Minibinder variants against a bacterial CIA30 family protein

Target sequence: MAADEDRVLFDFGDPEVAQRWQTVNDGVMGGVSDGQFKISDQTMEFFGTLSMENNGGFTSVRSRPTKLGLKQGDTLVARVRGDGREYTLNLYVPRPRTAFSYRWTFKTQRNEWIEIRAPLDKFVATSFGRVVPNEPLNPAEVNAIGFLLSDEQAGPFKLEVEWIRVIRSE

Starting binder, 68 residues: MKKKKKKKARIAKYLREQLMDFQEQLVSVYDLIEENEGSKEEEELKKDYDRLLAAEQAVIAAYQAANQ

Backbone model:
């Protein structure tokens, strides 16, 4: 007898959720992208303008460190509405001496709500711009989730996120 | 002329990807420093942050020198 476990990681109707998120833009490398977020109507809106000027080209919003309780076999599910651009779902592992991020890319349709479903074993390890082979994600080490835009298309963007959940089949 | 422009575009893309990853890791280490304020781990984390920052600056400097 199998039962799925569905657990909320982030619900953007929580009045304190904004304090648990931060933006990371390309300004420290000289870029001028101005991504920001706001919480309104039970939704996190990640928005702004991506700029390729000054060797920039990325904008992101990411959770502050927290215990996420992920396990092998989990699937991350989020309800999102995009603008037709391609975004990346990032999982962060806090290793000060080995910089890995784990990435899963998804497409959006302009102004259409979709549910993205990212099995943890589909995330690709990336370090310093390169795929790192044979470095599978250790789910227990993940302490942050983020959304990244780096599609090399300058201009305005918006990604709305209603919630992020994890589904575990038993 | 096209060959030189294409090579420069490839280097710029590679630099952006490198710097993006450095910045993501710098944010992660900074958050760890805050979580470990006052602990024995704090000093080592600050050294790790400084090493990452220096590595990032070196990549930026090398790129600038190659484009002079």
């Amino acid at each position: 007898m199998a039962a799925d476990e569905d657990r909320v990681l982030f619900d953007f109707g929580d009045p304190e959720v904004a304090q648990r998120w931060q933006t990371v833009n390309d300004g420290v490398m000289g870029g001028v992208s101005d991504g920001q977020f706001k919480i309104s109507d039970q939704t996190m809106e990640f928005f702004g303008t991506l700029s390729m000027e000054n060797n920039g080209g990325f904008t992101s919003v990411r959770s502050r460190p927290t215990k996420l309780g992920l396990k092998q076999g989990d699937t991350l599910v989020a309800r999102v509405r995009g603008d037709g651009r391609e975004y990346t779902l990032n999982l962060y592992v806090p290793r000060p001496r080995t910089a890995f991020s784990y990435r899963w890319t998804f497409k959006t349709q302009r102004n259409e709500w979709i549910e993205i479903r990212a099995p943890l074993d589909k995330f690709v390890a990336t370090s310093f711009g390169r795929v790192v082979p044979n470095e599978p994600l250790n789910p227990a080490e993940v302490n942050a989730i983020g959304f990244l835009l780096s599609d090399e298309q300058a201009g305005p963007f918006k990604l709305e996120v209603e919630w992020i959940r994890v589904i575990r089949s038993e | 002329m096209k060959k030189k422009k294409k090579k420069k575009a490839r280097i710029a893309k590679y630099l952006r990807e490198q710097l993006m990853d450095f910045q993501e890791q710098l944010v992660s280490v900074y958050d760890l420093i805050e979580e470990n304020e006052g602990s024995k781990e704090e000093e080592e984390l600050k050294k790790d942050y400084d090493r990452l920052l220096a590595a990032e600056q070196a990549v930026i400097a090398a790129y600038q020198a190659a484009n002079q």

Nothing here is measured: every structure and every effect on binding is a computed prediction.

1. Q: Do M20L, E24Q and D48F together raise, lower or preserve the starting binder's predicted binding? A: They lower it, and the starting design remains the incumbent. In its first helix, M20 rests against target F58 and L148, while E24 forms a salt bridge with target R103. In its second, D48 pairs with target R97. The variant has no reliable modelled position on the target, so the loss cannot be traced to any one mutation.

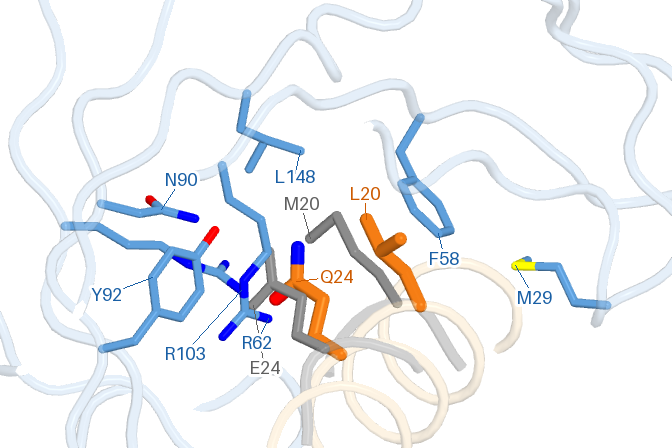
E24Q and M20L, overlaid on the earlier pose near target F58, R62, Y92, R103 and L148, with old side chains gray, new ones orange and target residues blue. Throughout, dashed lines are the polar contacts of just the one model drawn; the text counts only contacts that most of the models share.

2. Q: Do F22Y and E24Q make the modelled binder stickier? A: Yes, stickier, and both carry forward. Q24 gives up the salt bridge with target R103 and a hydrogen bond to N90, but hydrogen-bonds to target S60, R62 and Y92 and touches V24. An amide both donates and accepts hydrogen bonds, which may suit this polar patch. Binder E17 picks up a salt bridge with R103, while binder D48 stops resting against target R97. Y22 does not steadily keep the contact F22 had with target F128. Position 24 is the likelier source of the gain, though it is not tested alone.

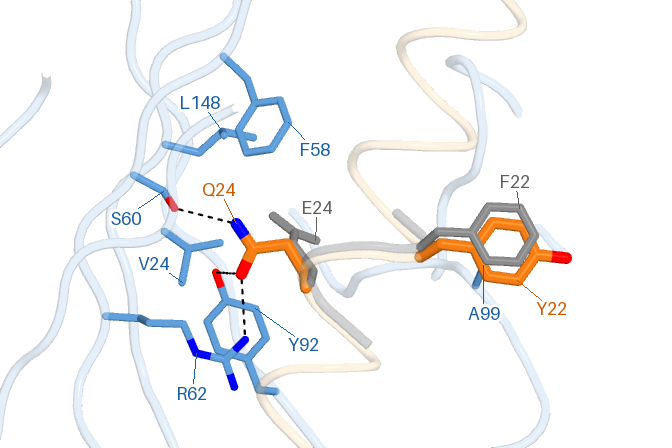
E24Q and F22Y, with target V24, S60, R62 and Y92.

3. Q: If we swap in S28T, is the binder predicted to hold on any differently? A: Yes, it holds on better and becomes the incumbent. Threonine keeps the hydroxyl, and this first-helix position still hydrogen-bonds to target R62. Farther away, binder D48 gains close contact and a salt bridge with target R97. The extra methyl group may help seat the helix, but the local contacts do not explain the gain.

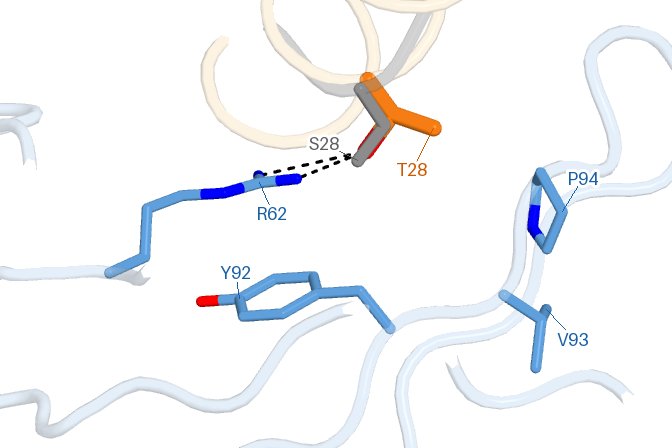
S28T beside target R62, Y92, V93 and P94.

4. Q: Would E35T, D48A and I60R tighten or loosen the predicted grip? A: Loosen it greatly, so the incumbent stays. Binder E35 lies against target P65, D48 pairs with target R97, and I60, in the second helix, touches target M29. No dependable bound arrangement emerges for the variant. Losing the salt bridge or putting a long, charged arginine against methionine could each hurt, and this variant cannot separate them.

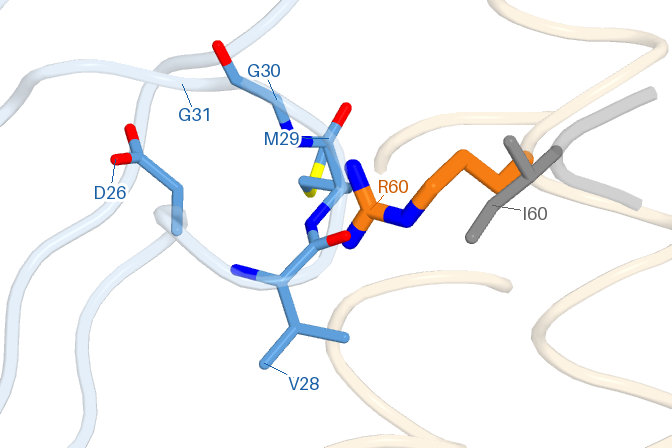
I60R, overlaid on the earlier pose near target D26, V28 and M29.

5. Q: Does Q25D compromise predicted binding relative to the incumbent? A: Yes, severely, and it is dropped. From the first helix, Q25 hydrogen-bonds to the backbone of target R95 and touches A99. D25 keeps only the A99 contact. Aspartate is shorter and has no side-chain hydrogen-bond donor, so it probably cannot secure this target loop as glutamine does.

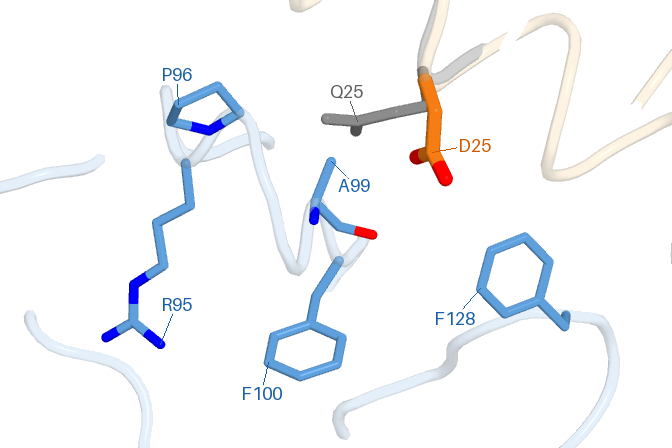
Q25D near target R95, P96 and A99.

6. Q: Does D48L raise, lower or preserve predicted binding? A: It lowers it sharply and is not kept. Binder D48 sits against target P96 and R97, forming a salt bridge with the arginine. Leucine has no charge to offer, and the modelled placement becomes uncertain. This single mutation suggests that the charge pairing matters, which also fits the poor results of the variants containing D48F and D48A.

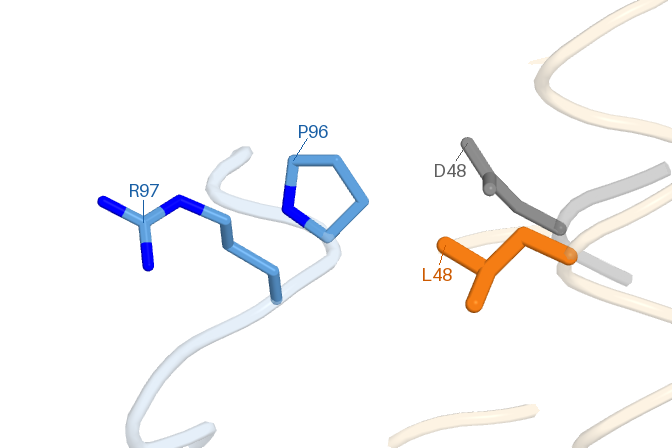
D48L beside target P96 and R97.

7. Q: Do E56L and Q64N, both in the second helix, make the modelled binder stickier? A: Yes, stickier, giving a new incumbent. E56 only grazes target V28, whereas L56 settles against it, a more natural partner for a hydrophobic valine. N64 brushes target N55, where Q64 has no consistent contact. Binder Q23 also gains contact with target D26 and hydrogen bonds to the backbone of target N25 and V28. The leucine offers a plausible explanation, but neither mutation is isolated.

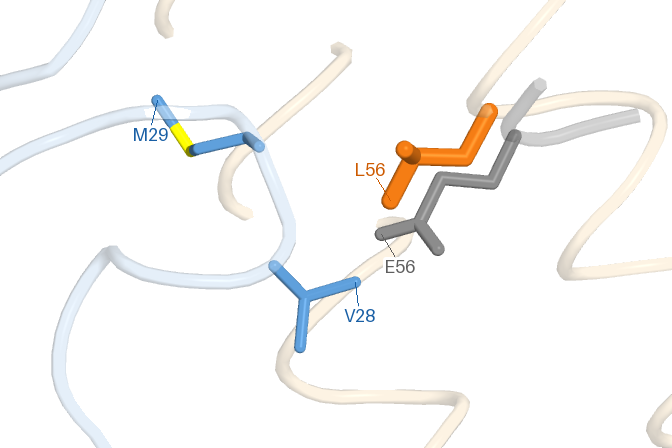
E56L with target V28 and M29.

8. Q: If we swap in E44I, I60N and Y63M, does the modelled binder hold on any differently? A: Yes, it holds on better, and all three join the incumbent. N60 keeps isoleucine's contact with target M29 and adds hydrogen bonds to that residue's backbone and to target N55. M63 lies against N55 as the tyrosine does, and position 44 still only skims target R97. Binder L56 now reaches M29 too, while binder R16, Q23 and D31 give up interactions with target N55, the M29 backbone and Q22, respectively. The new hydrogen bonds may outweigh those losses, though the result belongs to the trio.

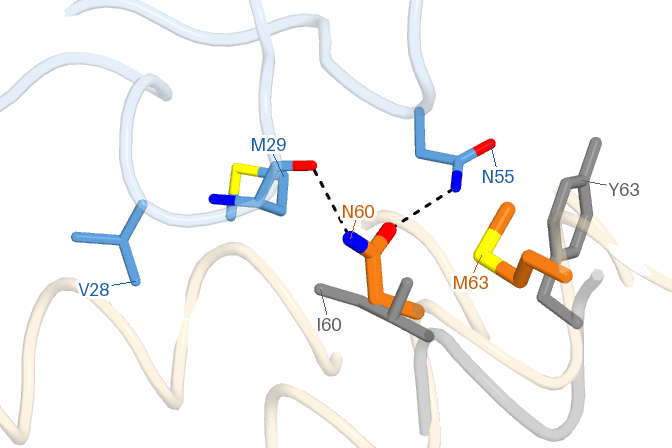
I60N and Y63M near target V28, M29 and N55.

9. Q: Would M1Q, K6R and A61E tighten or loosen the predicted grip? A: Neither, likely, so the incumbent is retained. These positions lie at the binder's N-terminus, early in the first helix and late in the second. None makes lasting contact with the target before or after, which probably explains the tolerance.

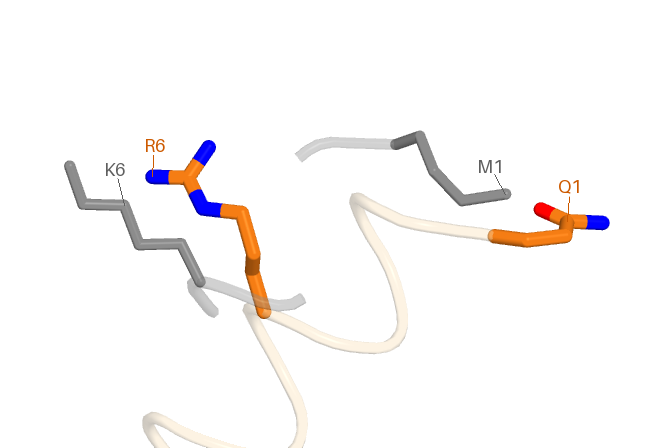
M1Q and K6R, with the old binder overlaid on the new pose and no target residue near enough to draw.

10. Q: Does Y30K compromise predicted binding relative to the incumbent? A: No, it roughly matches it, and the incumbent stays. Neither tyrosine nor lysine at this first-helix position consistently engages the target. Binder D31 gains a hydrogen bond to target Q22 and binder E35 a contact with target P65, without any clear benefit.

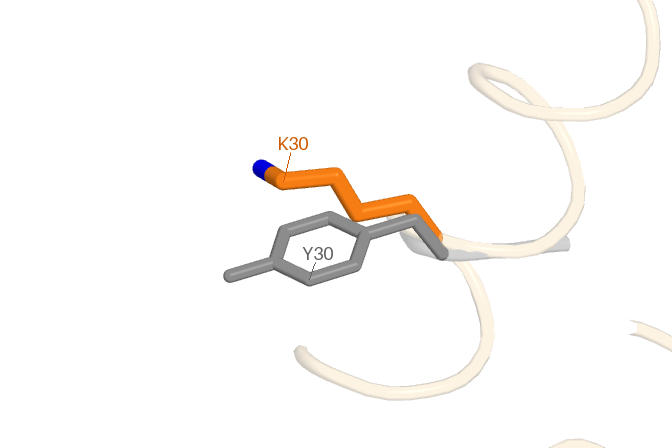
Y30K, with no target residue near enough to draw.

11. Q: Does R16T raise, lower or preserve predicted binding? A: It lowers it and is set aside. R16 extends from the first helix to lie against target M52 and form a salt bridge with target E152. T16 does neither, only grazing target N55 and G56. The position seems to benefit from both arginine's reach and its positive charge.

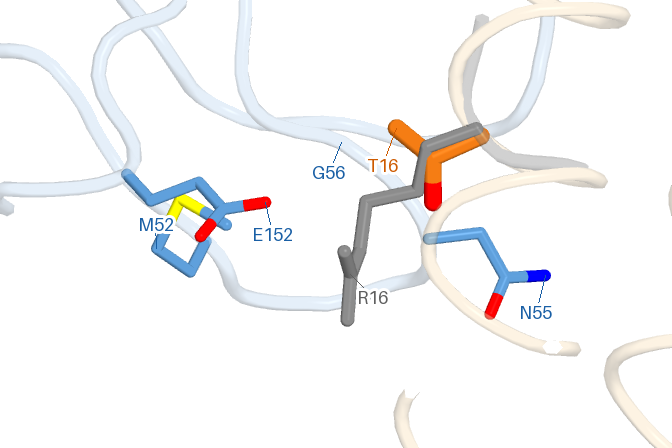
R16T among target M52, N55, G56 and E152.

12. Q: Do L19I and M20A make the modelled binder stickier? A: No, far less sticky, and neither is kept. In the first helix, L19 touches target M29, and M20 meets target F58 and L148. I19 has no stable contact, and A20 merely brushes target R103. Binder D48, L52 and L56 also lose their packing against target R97, F128 and V28, respectively. Thinning this hydrophobic core appears to unsettle the second helix's contacts as well.

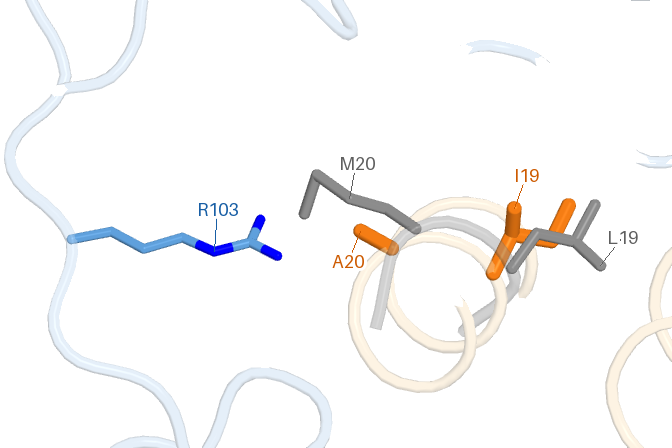
M20A and L19I near target R103, with the old binder overlaid on the new pose.

13. Q: If we swap in M20A alone, is the binder predicted to hold on any differently? A: Yes, it largely loses hold, and the incumbent stands. The variant has no trustworthy bound position. Alanine is presumably too short to fill the space methionine occupies against target F58 and L148. M20A is thus enough for a large predicted loss, and the effect of L19I alone stays unknown.

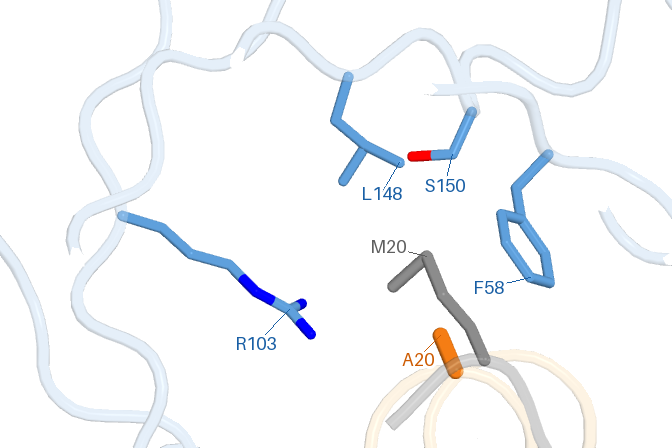
M20A, overlaid on the earlier pose near target F58, R103, L148 and S150.

14. Q: Would I44E, restoring the starting residue, tighten or loosen the predicted grip? A: Neither, likely, so I44 stays. Both side chains make only glancing contact with target R97 from the second helix. Binder E35 and D48 gain contacts with target P65 and P96, respectively, to no evident effect. This suggests that the gain in variant 8 comes mainly from I60N, Y63M or both.

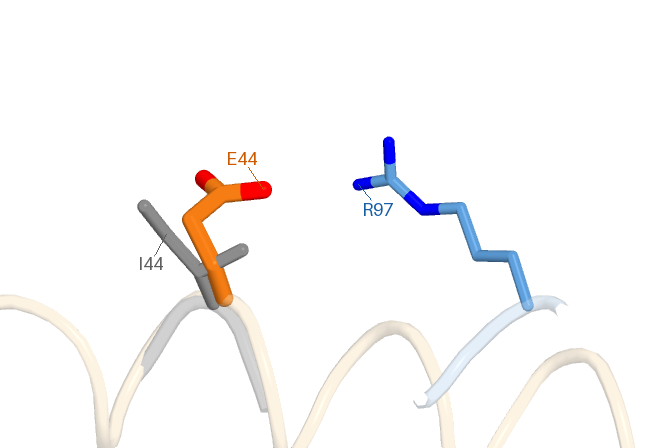
I44E near target R97.

15. Q: Do E17K and I44P compromise predicted binding relative to the incumbent? A: Yes, heavily, and both are dropped. Binder E17 only skims target G129, as I44 does target R97, so lost contacts explain little. The variant cannot be placed on the target with confidence. Lysine might be repelled by nearby target R103, or proline might distort the second helix, but the two are not tested apart.

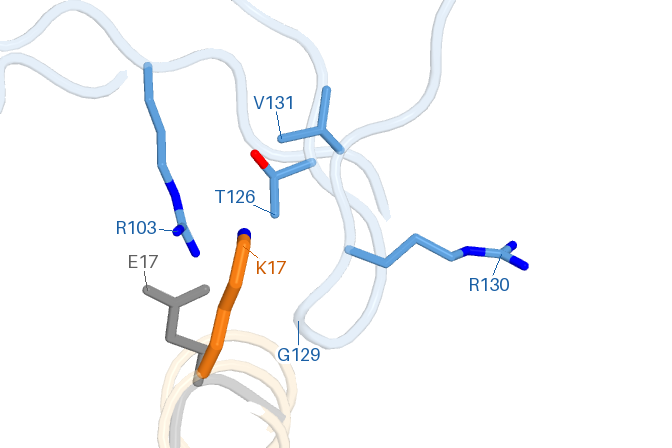
E17K, overlaid on the earlier pose near target R103, T126, G129 and R130.

16. Q: Does V29W raise, lower or preserve predicted binding? A: It lowers it greatly and is not adopted. Tryptophan touches target P96 from the first helix just as valine does, but binder Q25 loses its hydrogen bonds to the backbone of target R95 and P96. Binder K13 also parts from target E152, and new contacts from binder R16 and Q23 do not compensate. The bulky ring probably pushes the proline-rich loop out of Q25's reach.

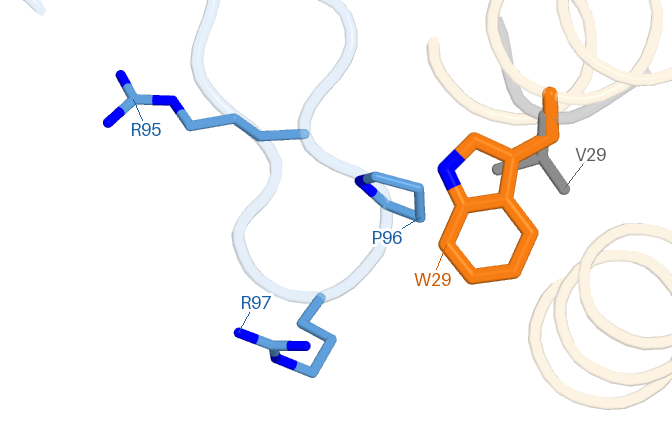
V29W beside target R95, P96 and R97.

17. Q: Do R16E, Q25H and N64R make the modelled binder stickier? A: No, much less sticky, leaving the incumbent in place. The variant's placement is too uncertain to read contacts from. R16E turns the partner of target E152 into a like charge, Q25H replaces the amide that bonds to the backbone of target R95 and P96, and N64R replaces a hydrogen-bond partner of target N55. Any could contribute, and R16T and Q25D already suggest that the first two positions are sensitive.

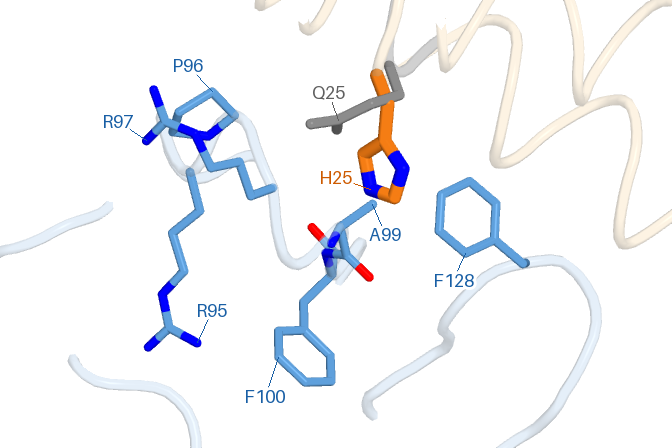
Q25H, overlaid on the earlier pose near target R95, P96, R97 and A99.

18. Q: If we swap in E17Q, I44E and N67A, does the modelled binder hold on any differently? A: Not really; it is about the same, and the incumbent remains. Q17 grazes target G129 as glutamate does. E44 and A67 lose only faint contacts with target R97 and N55, respectively. All three positions seem peripheral, and a negative charge at binder position 17 appears dispensable.

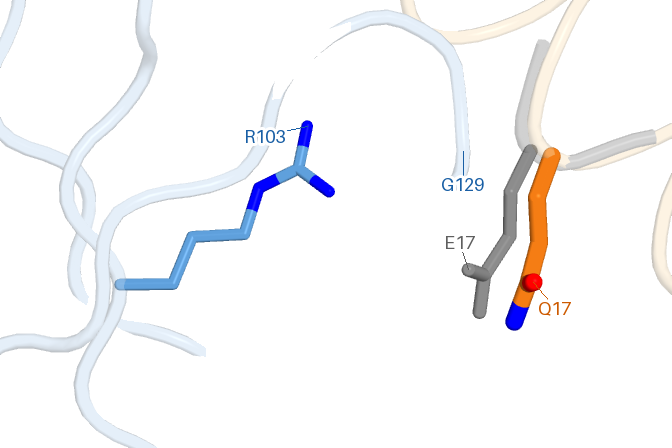
E17Q near target R103 and G129.

The best design overall is variant 8, which carries F22Y, E24Q, S28T, E44I, E56L, I60N, Y63M and Q64N. It is predicted to bind far better than the starting design, with a confidently modelled interface.

Final binder: MKKKKKKKARIAKYLREQLMDYQQQLVTVYDLIEENEGSKEEEILKKDYDRLLAALQAVNAAMNAANQ

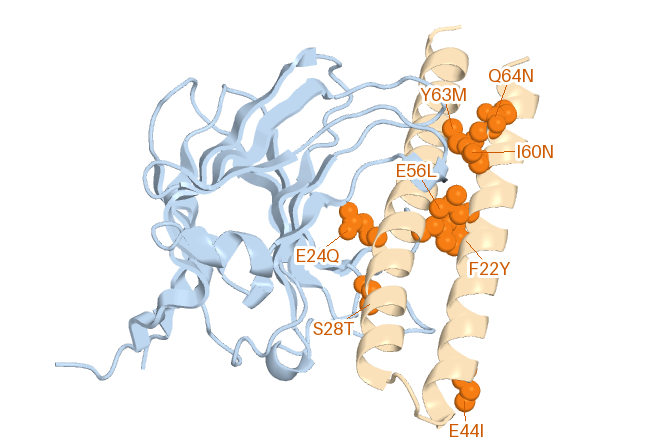
The whole final complex, with the target pale blue, the binder pale orange and side chains that differ from the start as orange spheres.

The predictions favor a binder whose first helix carries most of the interface. It needs a long hydrophobic side chain at 20, here methionine against target F58 and L148, and a long positive one at 16 for target M52 and E152. Glutamine at 25 secures the backbone of target R95 and P96, with a compact valine at 29 against P96. Threonine is preferred to serine at 28 beside target R62, and the best design has glutamine at 24 bonding to target S60, R62 and Y92. Binder D21, paired with target R103, and Q23, bonded to the backbone of target N25 and V28, also look important but are never mutated.

On the second helix, the predictions favor aspartate at 48 for target R97. Leucine at 56 against target V28 and M29, asparagines at 60 and 64 bonding to target N55, and methionine at 63 all belong to improved variants, though none is tested alone. Binder positions 1, 6, 30, 61 and 67 tolerate the changes tried, as do 17 with glutamine and 44 with glutamate.

The predictions argue against shrinking binder M20 or R16, replacing Q25 with aspartate, adding tryptophan's bulk at 29 or removing the charge at 48. Lysine at 17, proline at 44 and arginine at 60 also deserve caution, although each appears only alongside other mutations.